Interviewer: The starting design is a 65-residue minibinder against an anti-sigma factor antagonist from a Leptospiraceae bacterium.

Target: MNQNIIPYFLDNDHGILRSNSSNVELMALVEEQESGLKIRFHGSLGLENHRELRRVLEDVLARTSRNQILVDLSRVTSISSSGFGALVDFRHRLQGSQRSLRLCNLSADCRQVLHLLNLNTIFDIC

Starting binder: MTLKEKFEIFIEEIGNPKAIEEVEIIDDELGLIFPIKIKGKKIRAYIFMKDEFKEEFKEAFKEVQ

The two are predicted to dock like this:
Amino acid sequence: MNQNIIPYFLDNDHGILRSNSSNVELMALVEEQESGLKIRFHGSLGLENHRELRRVLEDVLARTSRNQILVDLSRVTSISSSGFGALVDFRHRLQGSQRSLRLCNLSADCRQVLHLLNLNTIFDIC
Amino acid sequence: MTLKEKFEIFIEEIGNPKAIEEVEIIDDELGLIFPIKIKGKKIRAYIFMKDEFKEEFKEAFKEVQ
């Protein structure tokens, strides 16, 4: 049968999760933690899925009252300007309610794009 | 094995049949939100299928409910 249609909804530290399945446009896992809310994206963040990315961020904004939001990018292989644009907008909306955003675990390639876009002074990076 | 059968096996493997009752559909065209449990942690999962698979995925999901 076609493995393209079985998205692995589970995240595990052993790398078995197939977050970049050919069937999946975007996958995000959101977890309440003691320090705040954590959002983990998988795959790439770009023009092809920016609509879905913004929808996730909008839904998170509507549902959470947590003051500290952490976006975990450890499973993200690339972020284009449209992907970073969605995160800038998300940060601005969080600031409007005195909430903070941190971006964590950026790959070297993604961090290089961040710097090329002059966004390294805007985001709190970890 | 059909897409429906694979989806049913996946739902059974996450081990929480009540999770199906708590699934929310953000937009029939965009994706699904549902609670899952990974290593004892409660997680809200957002999964958006590519356009060419959305109708098949939605049909398989309805048949599991």

How does it sit?

Designer: All structures and binding changes here are computed, not measured. The binder's third strand pairs with a target strand, its Arg44, Tyr46 and Phe48 making backbone hydrogen bonds along the stretch from target Glu25 to Val30. Its first helix rests against the target's N-terminal region.

Interviewer: The first round changes binder Ile38 to Asn and Tyr46 to Ala. What happens?

Designer: A large predicted loss, with no reliable placement of the binder. Ile38 has no lasting contact, but Tyr46 covers target Ala28, Val30 and Val56 and hydrogen-bonds to Asp59. Removing that ring is the likelier cause, though neither edit is tested alone.

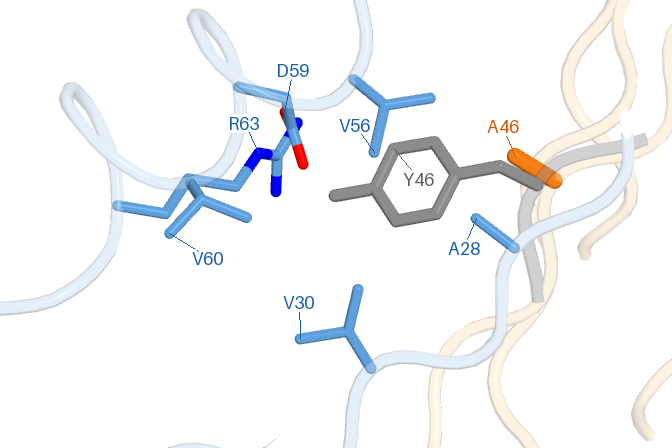
Binder Tyr46 to Ala, old side chain gray and new orange, with target residues including Ala28, Val30, Val56 and Asp59 in blue. Dashes in these pictures mark polar contacts in a single prediction; the discussion ignores those that don't recur across predictions.

Interviewer: What about Ile38 to Lys with Lys50 to His?

Designer: That pair gives a predicted loss. Lys50 lies along target Ser22 through Glu25, with a backbone hydrogen bond to Asn23. With histidine, the binder moves and that position keeps only its packing against Asn23. Position 38 stays unengaged.

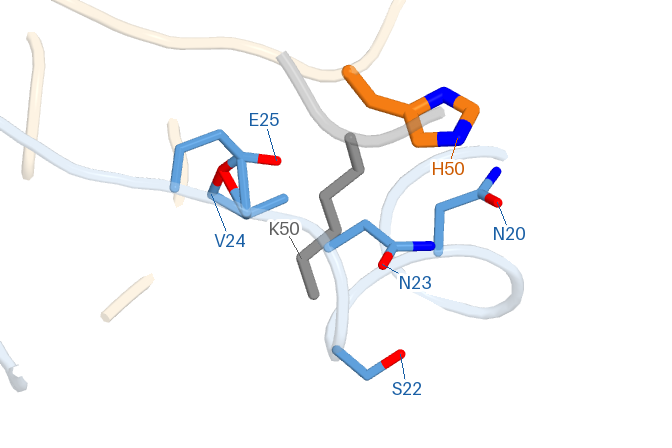
Binder Lys50 to His, beside target Ser22 through Glu25.

Interviewer: And Ile38 to Lys alone?

Designer: Essentially no predicted change, although the binder shifts and Lys38 reaches target His14. That suggests His50 is behind the previous loss. The starting design remains the template, the best so far.

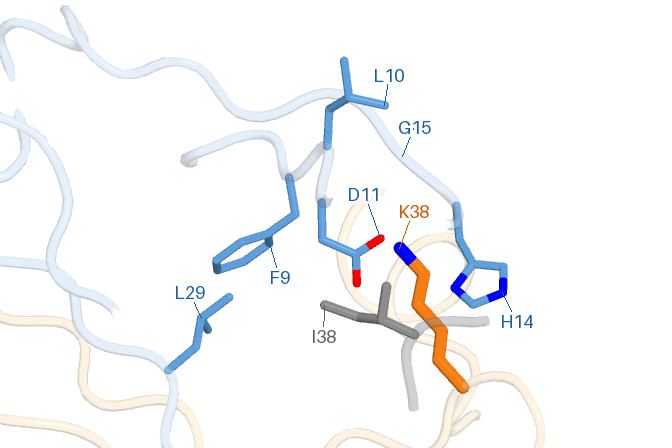
Binder Ile38 to Lys, near target Asp11 and His14.

Interviewer: How does Lys42 to Arg fare?

Designer: The prediction stays level. Lysine only grazes target Val30 and Glu31, and arginine finds no stable partner, so little seems at stake.

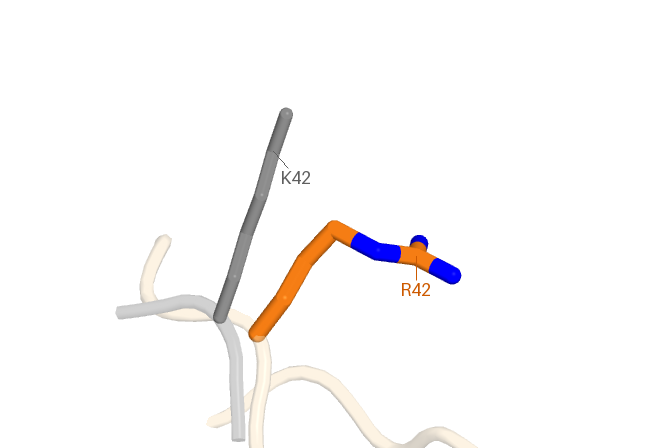
Binder Lys42 to Arg, with no target residue close enough to show.

Interviewer: What does Phe48 to Arg do?

Designer: Predicted binding is about the same. Arginine keeps the backbone bonds to target Glu25 and Leu26 and still leans on Leu26 and Glu52, but leaves Arg55 and Val56. The binder resettles, bringing its Phe10 onto target Met27 and Leu29, which may compensate.

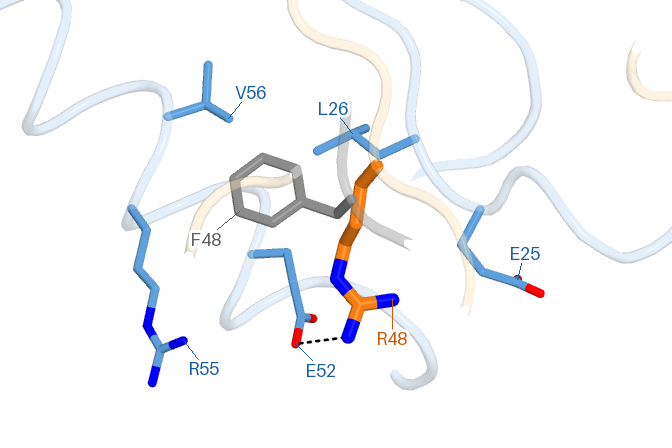
Binder Phe48 to Arg, among target Leu26, Glu52, Arg55 and Val56.

Interviewer: Next, Ile26 to Val with Lys41 to Glu?

Designer: A predicted gain, and both enter the template. Their own contacts don't explain it: position 26 leaves target Arg55, and position 41 gives up a salt bridge to target Glu31. The benefit may come from repositioning, as binder Asp28 and Leu30 meet target Arg55, and binder Arg44 forms a salt bridge with target Asp59. Neither edit can be credited separately.

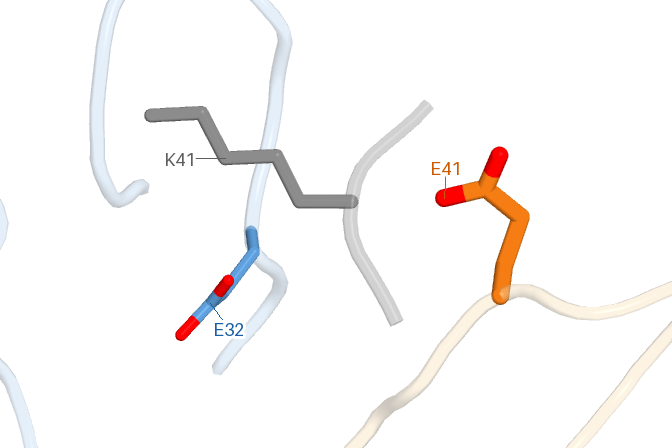
Binder Lys41 to Glu near target Glu32, with the old binder overlaid on the new pose.

Interviewer: And Leu30 to Ile with Ile47 to Phe?

Designer: Together they bring a predicted loss. Position 30 still touches target Arg51, Glu52 and Arg55, while Phe47 reaches target Met27 as well as Val24. The binder moves, and its Asp28 leaves target Arg55. Either the altered branching or the bigger ring may fit less well.

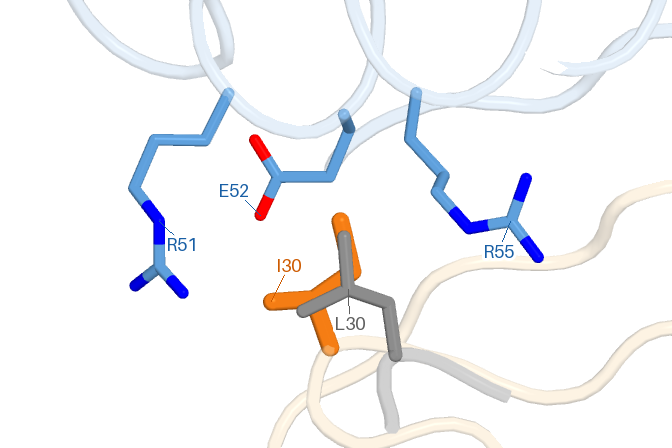
Binder Leu30 to Ile, beside target Arg51, Glu52 and Arg55.

Interviewer: What comes of Glu56 to Tyr?

Designer: A large predicted gain, so it joins the template. Glutamate's hydrogen bond to target Tyr8 disappears, and tyrosine holds no consistent contact in this pose. The effect seems indirect: the binder reseats with its Lys6 and Phe57 against target Val24 and its Ile9 against target Met27, covering hydrophobic surface.

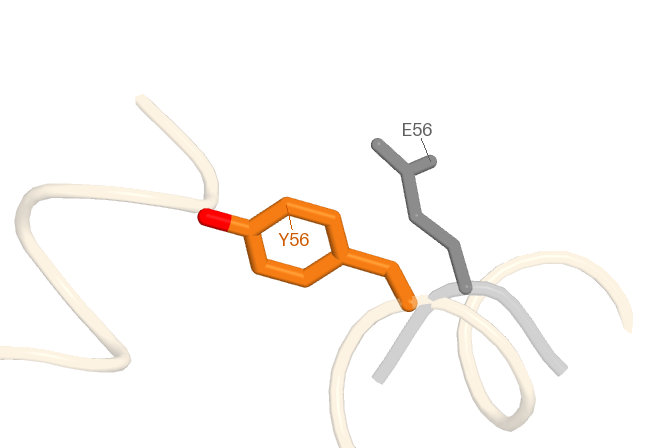
Binder Glu56 to Tyr, with the old binder overlaid on the new pose and no target residue close enough to show.

Interviewer: What about Ile47 to Trp?

Designer: The predicted loss is large. Isoleucine fits against target Val24 and Met27, whereas tryptophan keeps only Met27, and neighbouring binder Phe48 loses its packing with target Leu26. The bulk probably disturbs the paired strands, consistent with the round containing Phe47.

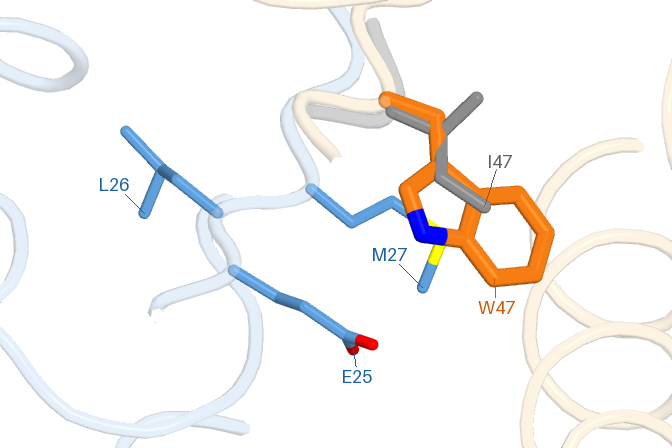
Binder Ile47 to Trp near target Glu25, Leu26 and Met27, with the old binder overlaid on the new pose.

Interviewer: Then Glu52 to Lys and Phe53 to Leu, both on the binder?

Designer: A large predicted loss. Position 52 engages nothing either way, and Leu53 still meets target Asn23. But the binder shifts, its Lys6 leaving target Asn23 and Val24 and its Ile9 leaving target Met27. The charge reversal, the smaller side chain or both may unseat the first helix.

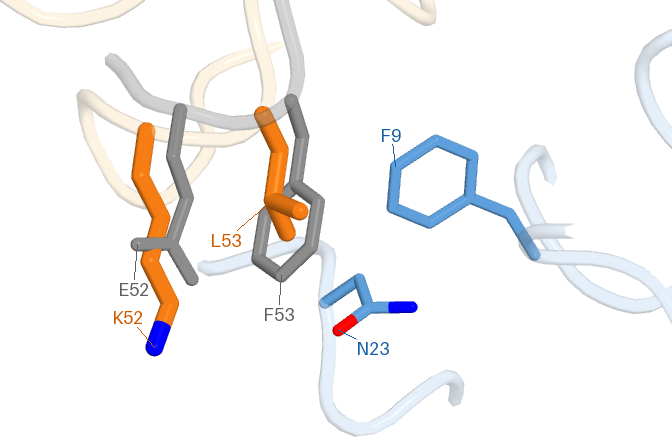
Binder Glu52 to Lys and Phe53 to Leu, with target Phe9 and Asn23 and the old binder overlaid on the new pose.

Interviewer: How about Ile9 to Val?

Designer: The prediction hardly moves. Valine keeps the contacts with target Met27 and His42, so a slightly smaller hydrophobic group appears sufficient. The template retains isoleucine.

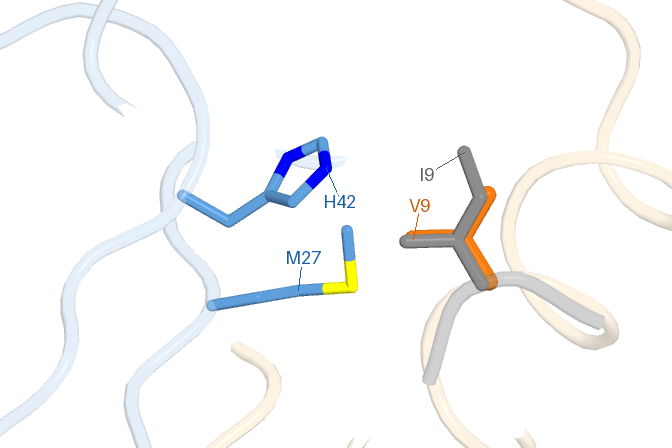
Binder Ile9 to Val, beside target Met27 and His42.

Interviewer: And Lys6 to Gly?

Designer: This is a predicted gain, and it carries forward. Lysine hydrogen-bonds to target Asn23 and rests on Val24, while glycine only brushes Val24 and Met27. However, binder Met1 now makes backbone hydrogen bonds with target Ser22, Asn23 and Val24. Removing the long side chain plausibly makes room for the binder's N-terminus.

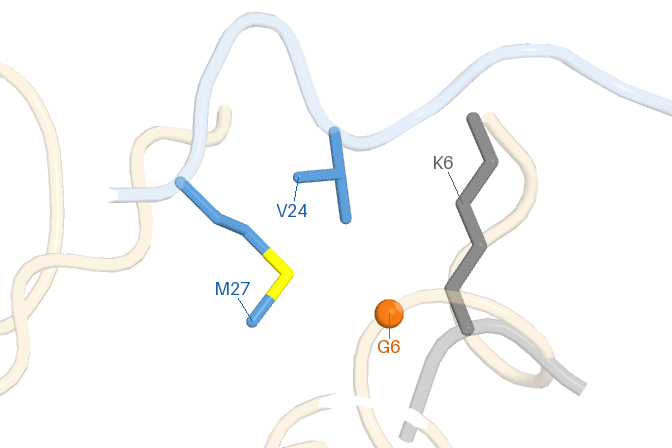
Binder Lys6 to Gly near target Val24 and Met27, with the old binder overlaid on the new pose.

Interviewer: What follows from Glu29 to Lys with Glu59 to Tyr?

Designer: Neither a predicted gain nor a loss. Binder position 29 gives up its salt bridge to target Arg51, and binder position 59 has no firm contact before or after. That bridge looks dispensable, unless the edits offset each other.

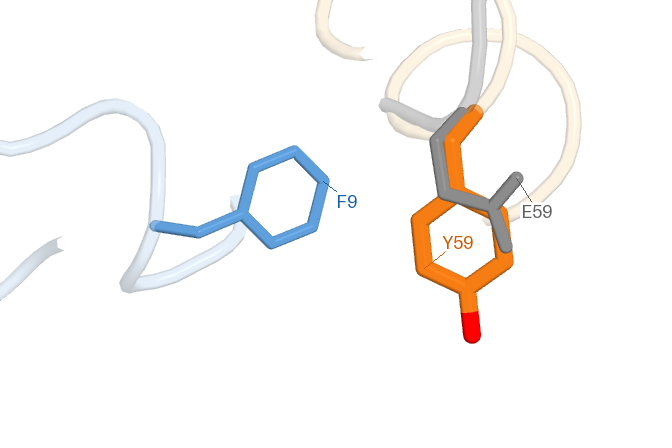
Binder Glu59 to Tyr, near target Phe9.

Interviewer: And Lys50 to Ile?

Designer: Predicted binding holds steady. In this template Lys50 only skims target Asn23, and isoleucine makes no lasting contact. There is probably less to lose here than in the starting pose.

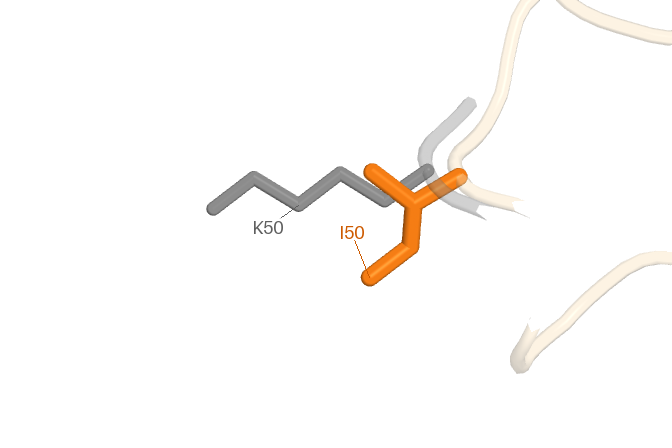
Binder Lys50 to Ile, with no target residue close enough to show.

Interviewer: What about Thr2 to Leu with Phe7 to Tyr?

Designer: The result is a predicted loss. Threonine sits against target Ser19, but leucine only skirts that loop, and binder Leu3 loses its backbone hydrogen bond to target Asn23. Tyr7 keeps phenylalanine's contact with target Leu10. That hints at a disturbed N-terminus, without isolating either edit.

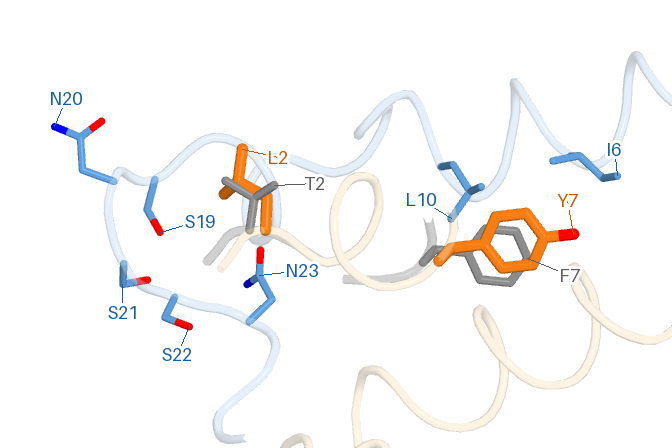
Binder Thr2 to Leu and Phe7 to Tyr, near target Leu10, Ser19 and Asn23.

Interviewer: How does Lys4 to Gln fare?

Designer: No appreciable predicted change. Lysine grazes target Leu10 and Asp11, while glutamine settles against Phe9 and Leu10. Possibly offsetting that, binder Leu3 loses its bond to target Asn23, and binder Ala45 leaves target Leu29.

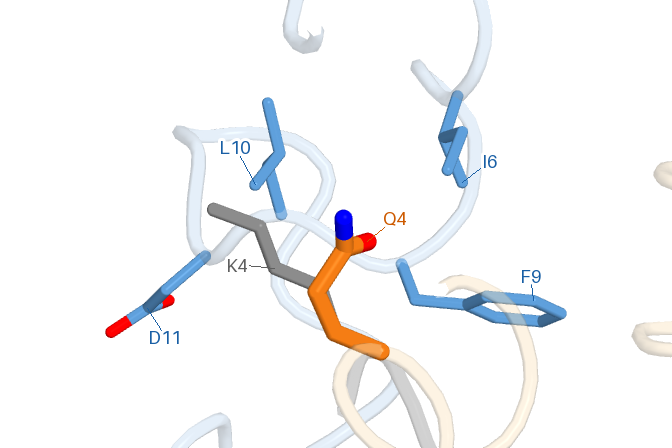
Binder Lys4 to Gln, near target Phe9, Leu10 and Asp11.

Interviewer: Which design comes out best overall?

Designer: The one carrying Lys6 to Gly, Ile26 to Val, Lys41 to Glu and Glu56 to Tyr. It shows a large predicted gain over the start, with a confidently modelled interface.

Final binder: MTLKEGFEIFIEEIGNPKAIEEVEIVDDELGLIFPIKIKGEKIRAYIFMKDEFKEYFKEAFKEVQ

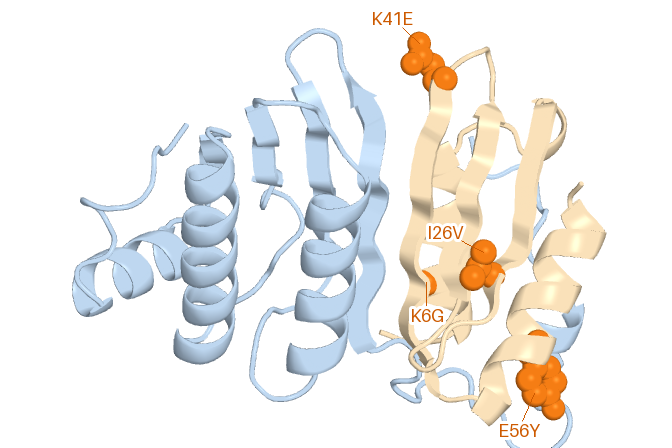
The final complex, target pale blue and binder pale orange, with side chains that differ from the start as orange spheres.

Interviewer: So what does this target want from a binder?

Designer: The predictions favor a strand paired with target Glu25 through Val30. On that binder strand, Arg44 offers a positive charge to target Asp59, Tyr46 lays a ring over a hydrophobic patch, and Ile47 supplies a modest hydrophobic group for target Val24 and Met27. Position 48 accepts phenylalanine or arginine, both preserving the backbone bonds.

Around the strand, they favor glycine at binder position 6, with the N-terminus against the target's Ser22 to Val24 loop, and isoleucine or valine at binder position 9. Tyrosine is preferred to glutamate at binder position 56, and it ends up against target Ile16 and Leu17.

They argue against a bulky ring at binder position 47. Less certainly, because the evidence comes from paired edits, they discourage replacing binder Tyr46, Phe53 or Thr2.